# An antibody Fv against a DUF2218 domain

The target was a DUF2218 domain-containing protein from Marinagarivorans algicola.

Target sequence: MMNYQKINQATAYVSSEKSGFLMAKLSRHFSHKIDVQYTEKATVMTFSIGVCKIFIEKNLLRIECASPSVDELKELMDVIKSHFDRFASKEGVTVTWS

Starting Fv, numbered sequentially along each chain: VH: EVQLQQSGPELVKPGASVKMSCKASGYIYEKDYIHWVKQKPGQGLEWIGYIYLYTGDTKYNEKFKGKATLTSDKSSSTAYMELSSLTSEDSAVYYCARLWFTYYWGQGTLVTVSA VL: DIVMTQSPATLSVTPGDRVSLSCRASQSLDGDIHWYRQKSHESPRLLIKYVSTLASGIPSRFSGSGSGSDFTLSINSVEPEDVGVYYCQNDYKVPITFGSGTKLEIK

Modelled complex:
Amino acid sequence: MMNYQKINQATAYVSSEKSGFLMAKLSRHFSHKIDVQYTEKATVMTFSIGVCKIFIEKNLLRIECASPSVDELKELMDVIKSHFDRFASKEGVTVTWS
Amino acid sequence: EVQLQQSGPELVKPGASVKMSCKASGYIYEKDYIHWVKQKPGQGLEWIGYIYLYTGDTKYNEKFKGKATLTSDKSSSTAYMELSSLTSEDSAVYYCARLWFTYYWGQGTLVTVSA
Amino acid sequence: DIVMTQSPATLSVTPGDRVSLSCRASQSLDGDIHWYRQKSHESPRLLIKYVSTLASGIPSRFSGSGSGSDFTLSINSVEPEDVGVYYCQNDYKVPITFGSGTKLEIK
């Protein structure tokens, strides 16, 4: 539970017909650099700069990033967005942080 | 602010060994990697390998197996590299770096091998 | 090992010029390529990460582009402080590999 780190969090919701493929591809892409705990419906990626969690309900991905500092959060958001958007480019979906 | 402070320059004779250090300071997430990179004078960058500070696990560029040995002291947040059986080809600046997600480099350690 | 081939080896330019530096990888990198500038007697400094994302504190005159195995670093108006050697870096898999560098110098 990260309630005492709430100012250093970001969330995005993305609708995609390839939600499972995108989550799996993203997780696999980073697996040689980070600890990944992966299931069919969720992934937890523990980066040196923070944690990214992705949850799937049908075609909806909920992407959550949390970091110890504002600067680290910005970097983690950039890493996740740049890769996700590239992997999803044929479908035309992108990450927009809320 | 994260910094990587490397040990000072070394002047050594052929056939000897040298051990240099890389101390991390500032905010450090303990699940991080220290990479080592060689740069001969006026030349490009060659990756030597990494050590994962959390576990001590290492990965080496095949070219440097037998030449470089990476170790660490987790309690002092210090990584070490030892170069063995030195020749003039080992004369270079050696950097430590956090290459994954932070992109910070130490200032380099100059090693000069001279008869 | 992934071979990173940079061209040209040296660029001699006048301040204000628009320049492009090329980096080709021996295989597709899936966007895991970074660019560094190294000034004389200094450590490399990150300029661009993941093809096109500008690193924090880097002026907007720097940009990156490319896909697959072909990548370009562009400076839209060179300044004297941009003198140095530019390296591209494979971050797709280990061993991490660097290009041989492009030296940028002022006429």

All structures and outcomes here were predicted by computer, and none was measured in an experiment.

## CDR-L2 and the heavy-chain loops

The first mutant carried VL Y50H in CDR-L2. The tyrosine had rested against target Val79 and His83, with its backbone hydrogen-bonded to Arg86. For predicted binding, the replacement left the Fv on par with the template, the best design so far, and was not kept. The histidine touched only target His83, but VL Asp30 reached target Phe87 and the VL Tyr92 backbone bonded to target His32, which may have offset the losses.

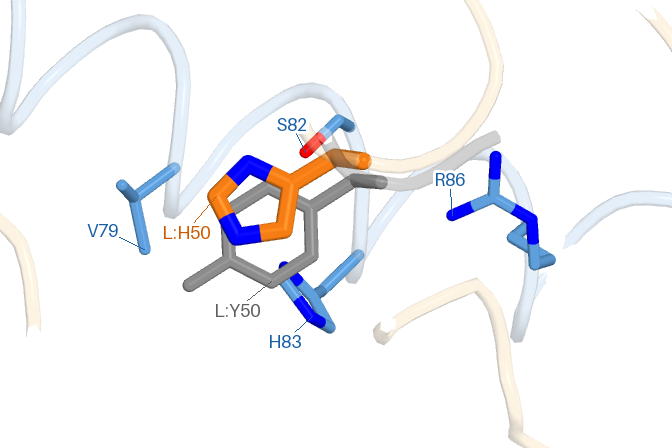
VL Y50H near target Val79, His83 and Arg86, with the old side chain in gray, the new one in orange and target residues in blue. Only one of the repeated predictions is pictured each time, with dashes for its possible hydrogen bonds; the text counts only contacts that most of the models share.

VH F101I changed a CDR-H3 phenylalanine that sat among target Phe30, Lys33, Ile34, Phe47, Ile49 and Val79. Carrying it, the Fv was predicted to bind far worse than the template. No reliable docked arrangement emerged. Isoleucine is hydrophobic too, but its short, branched shape probably could not fill this largely nonpolar pocket as a flat ring did.

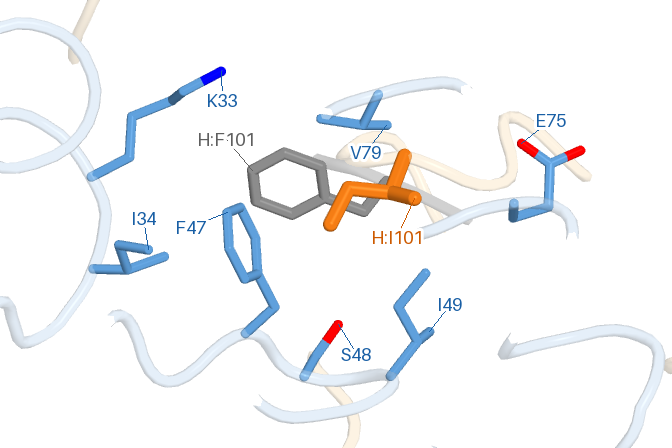
VH F101I beside target Ile34, Phe47, Ile49 and Val79.

The next mutant combined VH F101L with VH Y27S and Y29E in CDR-H1. Tyr27 had lain against target Pro68 and Glu72, and Tyr29 against target Phe47 and Ser48. Its computed binding was judged worse than the template's. Neither new CDR-H1 residue held a lasting contact, and the leucine reached only target Ile49. VH Trp100 picked up target Phe30, Ile34 and Phe47, perhaps partly covering for the missing ring. The cost could not be assigned to any one replacement.

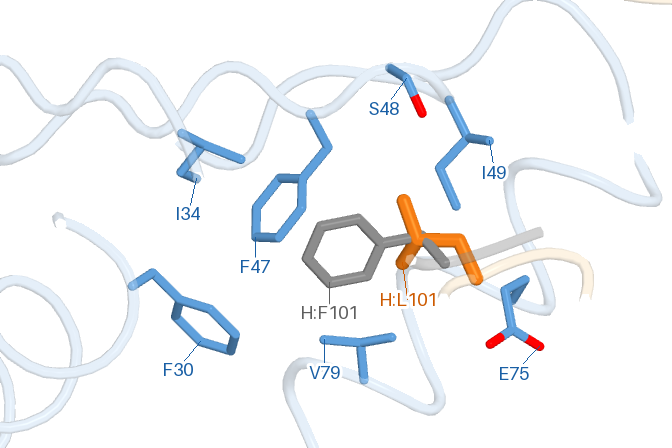
VH F101L with target Phe30, Ile34, Phe47 and Ile49.

VH F101I then returned alongside VH T102K in CDR-H3 and VL T53I in CDR-L2. The VH threonine had only grazed target Ile49, and the VL threonine target Ser82. In modelled binding, the trio made the Fv far inferior to the template. The complex could not be placed with confidence. F101I had done the same alone, so this said little about its companions, except that they did not rescue it.

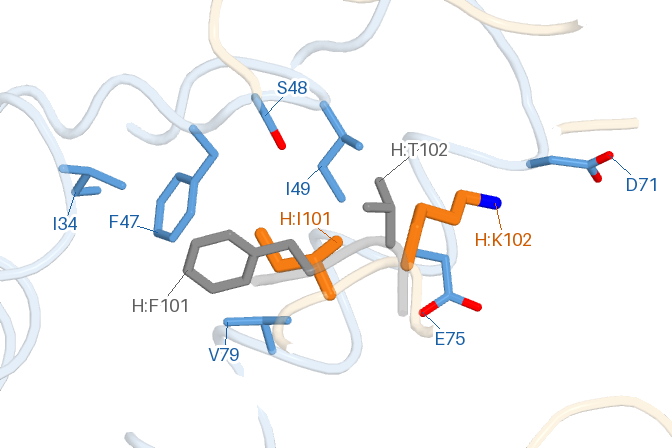
VH F101I and T102K near target Phe47, Ile49, Glu75 and Val79.

VH W100L replaced the neighboring CDR-H3 tryptophan, which had leaned on target His32 and Lys33. With leucine there, the Fv was expected to bind much more weakly than the template. The leucine retained only Lys33, while VH Phe101 lost that residue and VL Asp30 lost target His29. New contacts from VH Tyr33 to target Ile34 and Asp35 did not compensate. A broad aromatic face may be needed here to lie along the lysine and support the loop.

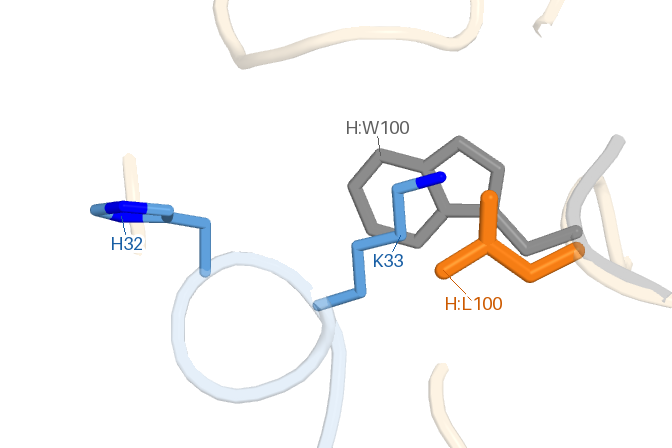
VH W100L next to target His32 and Lys33.

## The two Asp32 residues and the CDR-H3 pocket

In CDR-L1, VL D32G removed an aspartate that had hydrogen-bonded to target His29 and His83. Set against the template, this mutant's predicted binding was judged worse. Glycine made no steady contact, and the adjacent VL Asp30 also let go of target His29. The carboxylate had probably held this loop against both helical histidines.

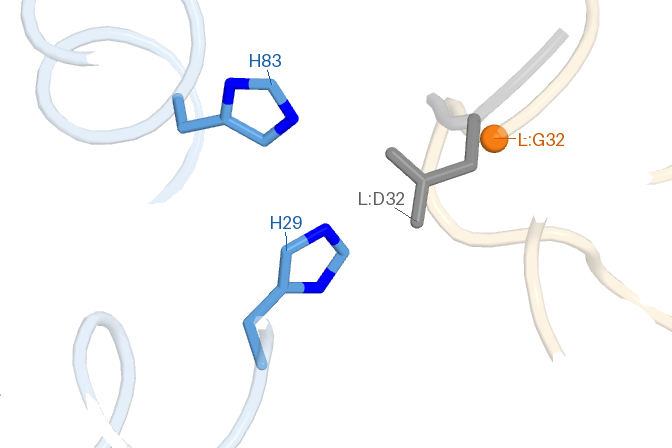
VL D32G facing target His29 and His83.

The heavy chain had its own Asp32, in CDR-H1 against target Ser48, and VH D32K reversed its charge. In the prediction, this put the Fv about level with the template, which stayed unchanged. The lysine hydrogen-bonded to the target Ser48 backbone and formed a salt bridge with Glu72. Such bonds can cost as much in displaced water and lost flexibility as they return, which may explain the tie.

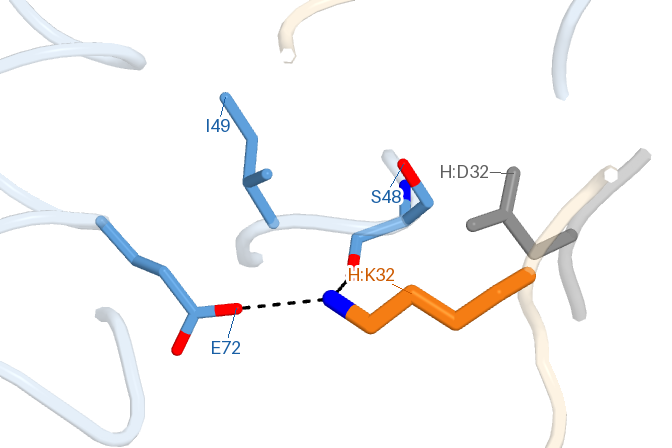
VH D32K with target Ser48, Ile49 and Glu72.

VH F101Y added a hydroxyl to the CDR-H3 ring in the nonpolar pocket. Carrying it, the Fv was computed to bind worse than the template. The tyrosine kept target Phe47, Ile49 and Val79 but lost Phe30, Lys33 and Ile34. The pocket probably had neither room nor a bonding partner for the hydroxyl.

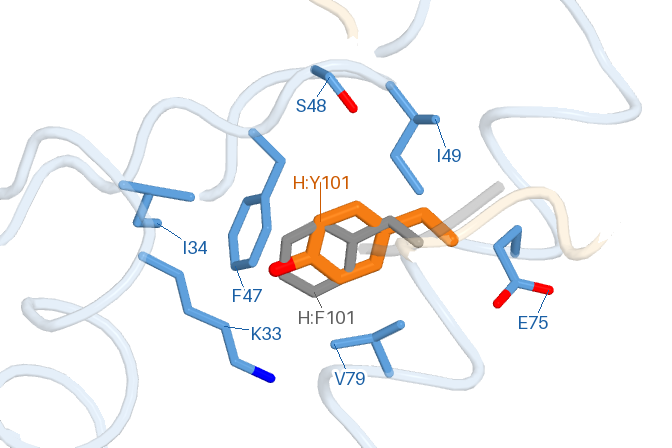
VH F101Y among target Lys33, Ile34, Phe47, Ile49 and Val79.

## CDR-L1 and CDR-L3

VL G31I put a side chain on a CDR-L1 glycine that had only brushed target Arg86. The mutant's predicted binding was judged better, and it became the new template. The isoleucine settled against target Ser82, His83 and Arg86, although VL Asp30 lost target His29. It likely covered a stretch of helix that glycine had left bare, including the nonpolar stem of the arginine.

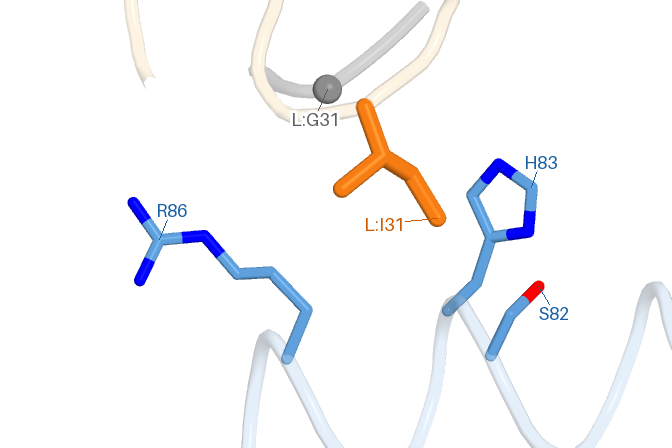
VL G31I alongside target Ser82, His83 and Arg86.

The next mutant joined VL D32R in CDR-L1 to VL D91E and Y92E in CDR-L3. Asp32 had bonded to the two target histidines, and Tyr92 had rested on target His29. Asp91 had held target Lys33 through a salt bridge and a hydrogen bond from its own backbone. For predicted binding, these replacements left the Fv far below the template. No dependable complex was obtained. A bulky cation near the histidines and lysine was a plausible culprit, but the three changes were not separated.

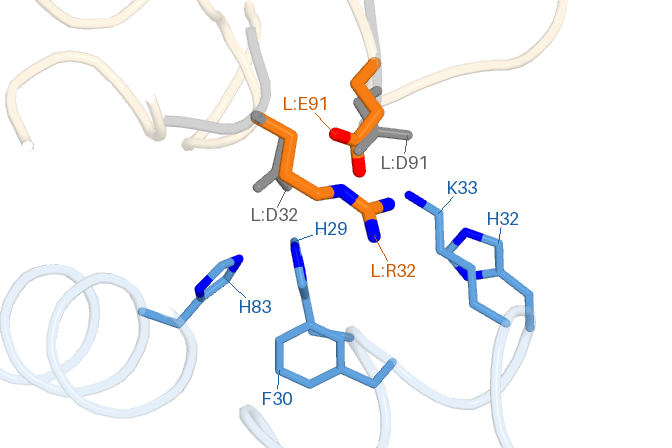
VL D32R and D91E near target His29, His32, Lys33 and His83.

VL D32N was a subtler change to the same histidine-binding aspartate, keeping its shape but removing its charge. With it, the Fv was expected to bind worse than the template. The asparagine still hydrogen-bonded to target His29 and His83, so the contacts alone did not explain the drop. Together with the glycine mutant, it suggested that the negative charge mattered, perhaps by strengthening those bonds or attracting nearby target Lys33.

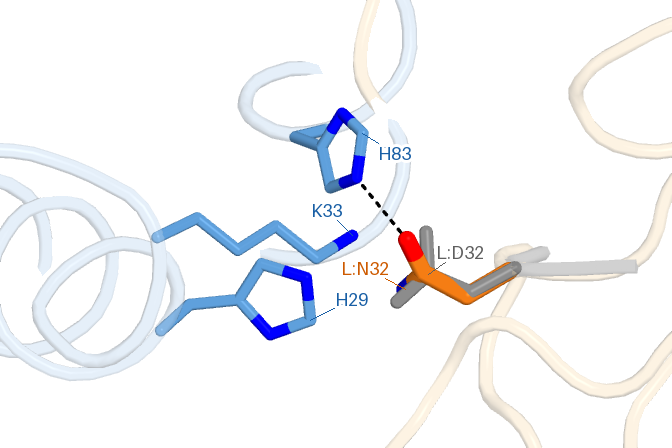
VL D32N with target His29, Lys33 and His83.

## The VH loops and CDR-L3

VH Y50N shrank a CDR-H2 tyrosine that had made only glancing contact with target His32. Compared with the template, its modelled binding was judged better, and the replacement was carried forward alongside VL G31I. The asparagine had no persistent contact with the target, leaving the gain without an evident cause. Removing the ring may have eased crowding among the loops.

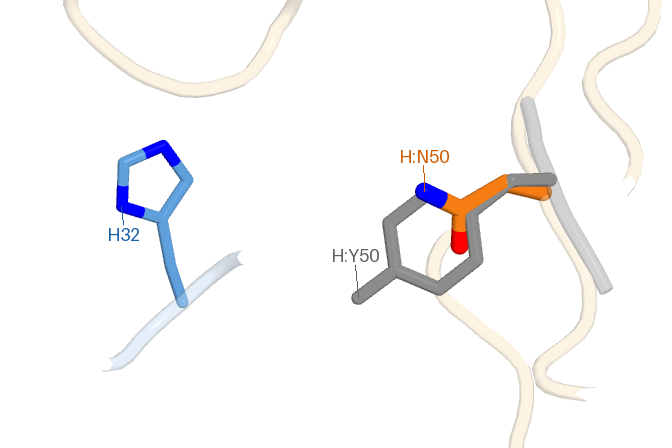
VH Y50N near target His32.

VH K31Y, in CDR-H1, replaced a lysine that had formed a salt bridge with target Asp35. Predicted binding was on par with the template's, so the lysine stayed. The tyrosine lay against target Thr46, and the VL Tyr92 backbone bonded to target His32. The new contacts appeared to be worth about as much as the ion pair.

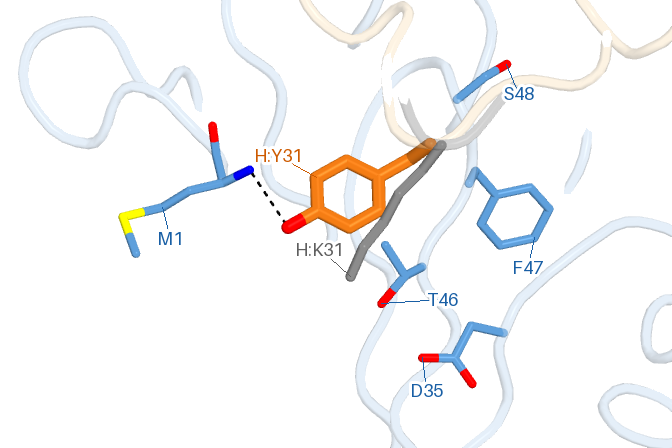
VH K31Y beside target Asp35, Thr46, Phe47 and Ser48.

Another mutant combined VH F101Q, at the pocket-filling phenylalanine, with VL Y92T and V94Q in CDR-L3. Tyr92 had leaned on target His29, while Val94 had scarcely reached target His32. Carrying all three, the Fv was predicted to bind far worse than the template. Its position on the target could not be confidently modelled. A polar amide in the nonpolar pocket was the likeliest cause, given the other replacements of VH Phe101, though the VL changes may have contributed.

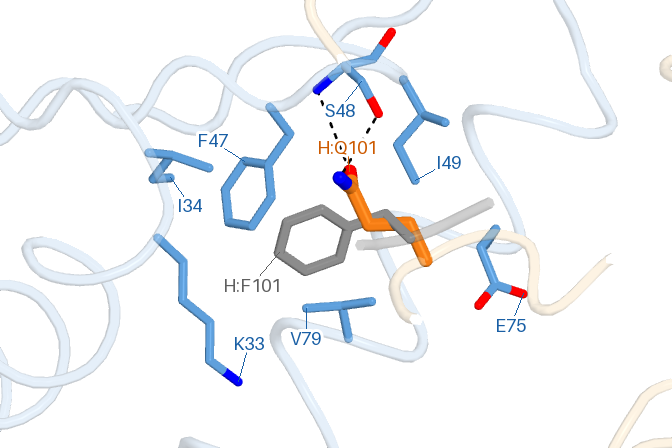
VH F101Q with target Ile34, Phe47, Ile49 and Val79.

VH Y29S and K31Y in CDR-H1 were then tried with VH W100F in CDR-H3. In this template, Tyr29 only skimmed target Ser48 and Glu72. Lys31 paired with target Asp35, and Trp100 lay against target His32 and Lys33. The mutant's computed binding was judged better, and it became the template.

The serine nestled against target Ser48 and hydrogen-bonded to its backbone, while the new tyrosine met target Thr46. VH Tyr52 lost a hydrogen bond to target Asp35. Phe100 touched only target Lys33, just as the leucine had, which hinted that a ring mattered more there than contact with His32. K31Y alone had been neutral, so the gain presumably involved Y29S, W100F or the combination.

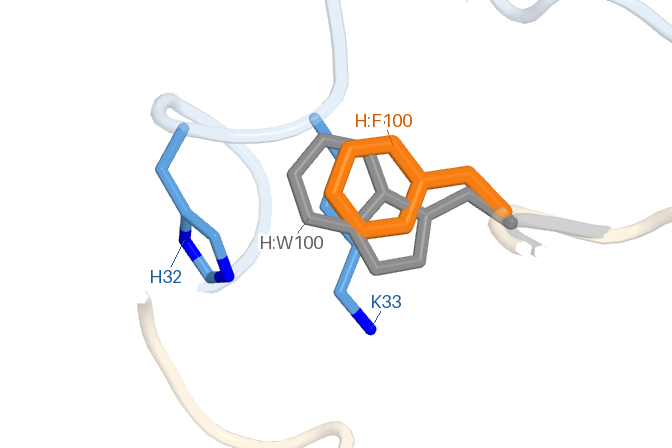
VH W100F next to target His32 and Lys33.

## CDR-L1 and the target's Arg86 helix

VL I31D put an acid in place of the isoleucine that covered target Ser82, His83 and Arg86. In predicted binding, it made the Fv inferior to the template and was dropped. The aspartate touched Arg86 and formed a salt bridge with it, but lost Ser82 and His83. Next door, VL Asp30 traded its packing against the arginine for a hydrogen bond from its own backbone. The ion pair apparently did not repay the lost nonpolar coverage.

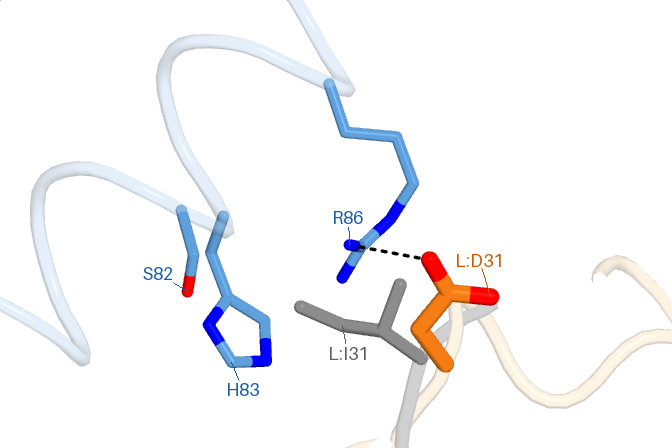
VL I31D facing target Ser82, His83 and Arg86.

## What this target wants from a binder

The best design carried VL G31I and VH Y29S, K31Y, Y50N and W100F. It was predicted to bind far better than the starting Fv, with a confidently modelled interface.

Final sequence: VH: EVQLQQSGPELVKPGASVKMSCKASGYISEYDYIHWVKQKPGQGLEWIGNIYLYTGDTKYNEKFKGKATLTSDKSSSTAYMELSSLTSEDSAVYYCARLFFTYYWGQGTLVTVSA VL: DIVMTQSPATLSVTPGDRVSLSCRASQSLDIDIHWYRQKSHESPRLLIKYVSTLASGIPSRFSGSGSGSDFTLSINSVEPEDVGVYYCQNDYKVPITFGSGTKLEIK

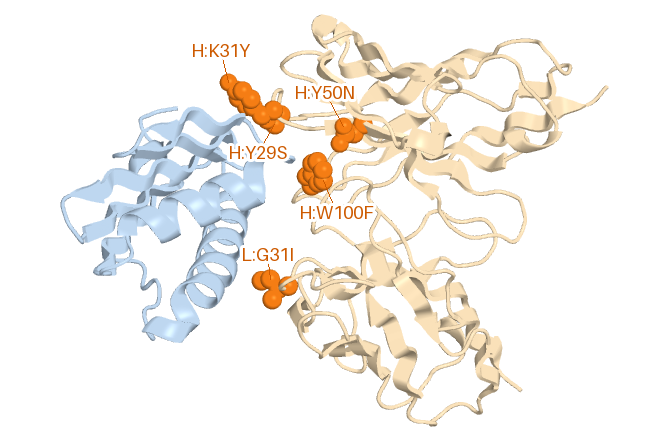
The whole final complex, with the target in pale blue, the binder in pale orange and side chains that differ from the start as orange spheres.

Above all, the predictions favored phenylalanine at VH 101, in the pocket formed by target Phe30, Lys33, Ile34, Phe47, Ile49 and Val79. Beside it, they favored an aromatic ring at VH 100 against target Lys33.

On VL, they favored aspartate at 32 for target His29 and His83, and a hydrophobic side chain at 31 against target Ser82, His83 and Arg86. The final model also had salt bridges from VL Asp91 to target Lys33, VL Asp30 to target Arg86 and VL Lys49 to target Glu75, though none was tested alone.

The periphery allowed more freedom. Asparagine was preferred to tyrosine at VH 50, and serine at VH 29 suited the target Ser48 backbone as part of a combined change. VH 31, VH 32 and VL 50 each tolerated an alternative.

The predictions argued against aliphatic or polar replacements at VH 101, even tyrosine, and against leucine at VH 100. They also disfavored removing the charge at VL 32 or trading the nonpolar contact at VL 31 for a salt bridge.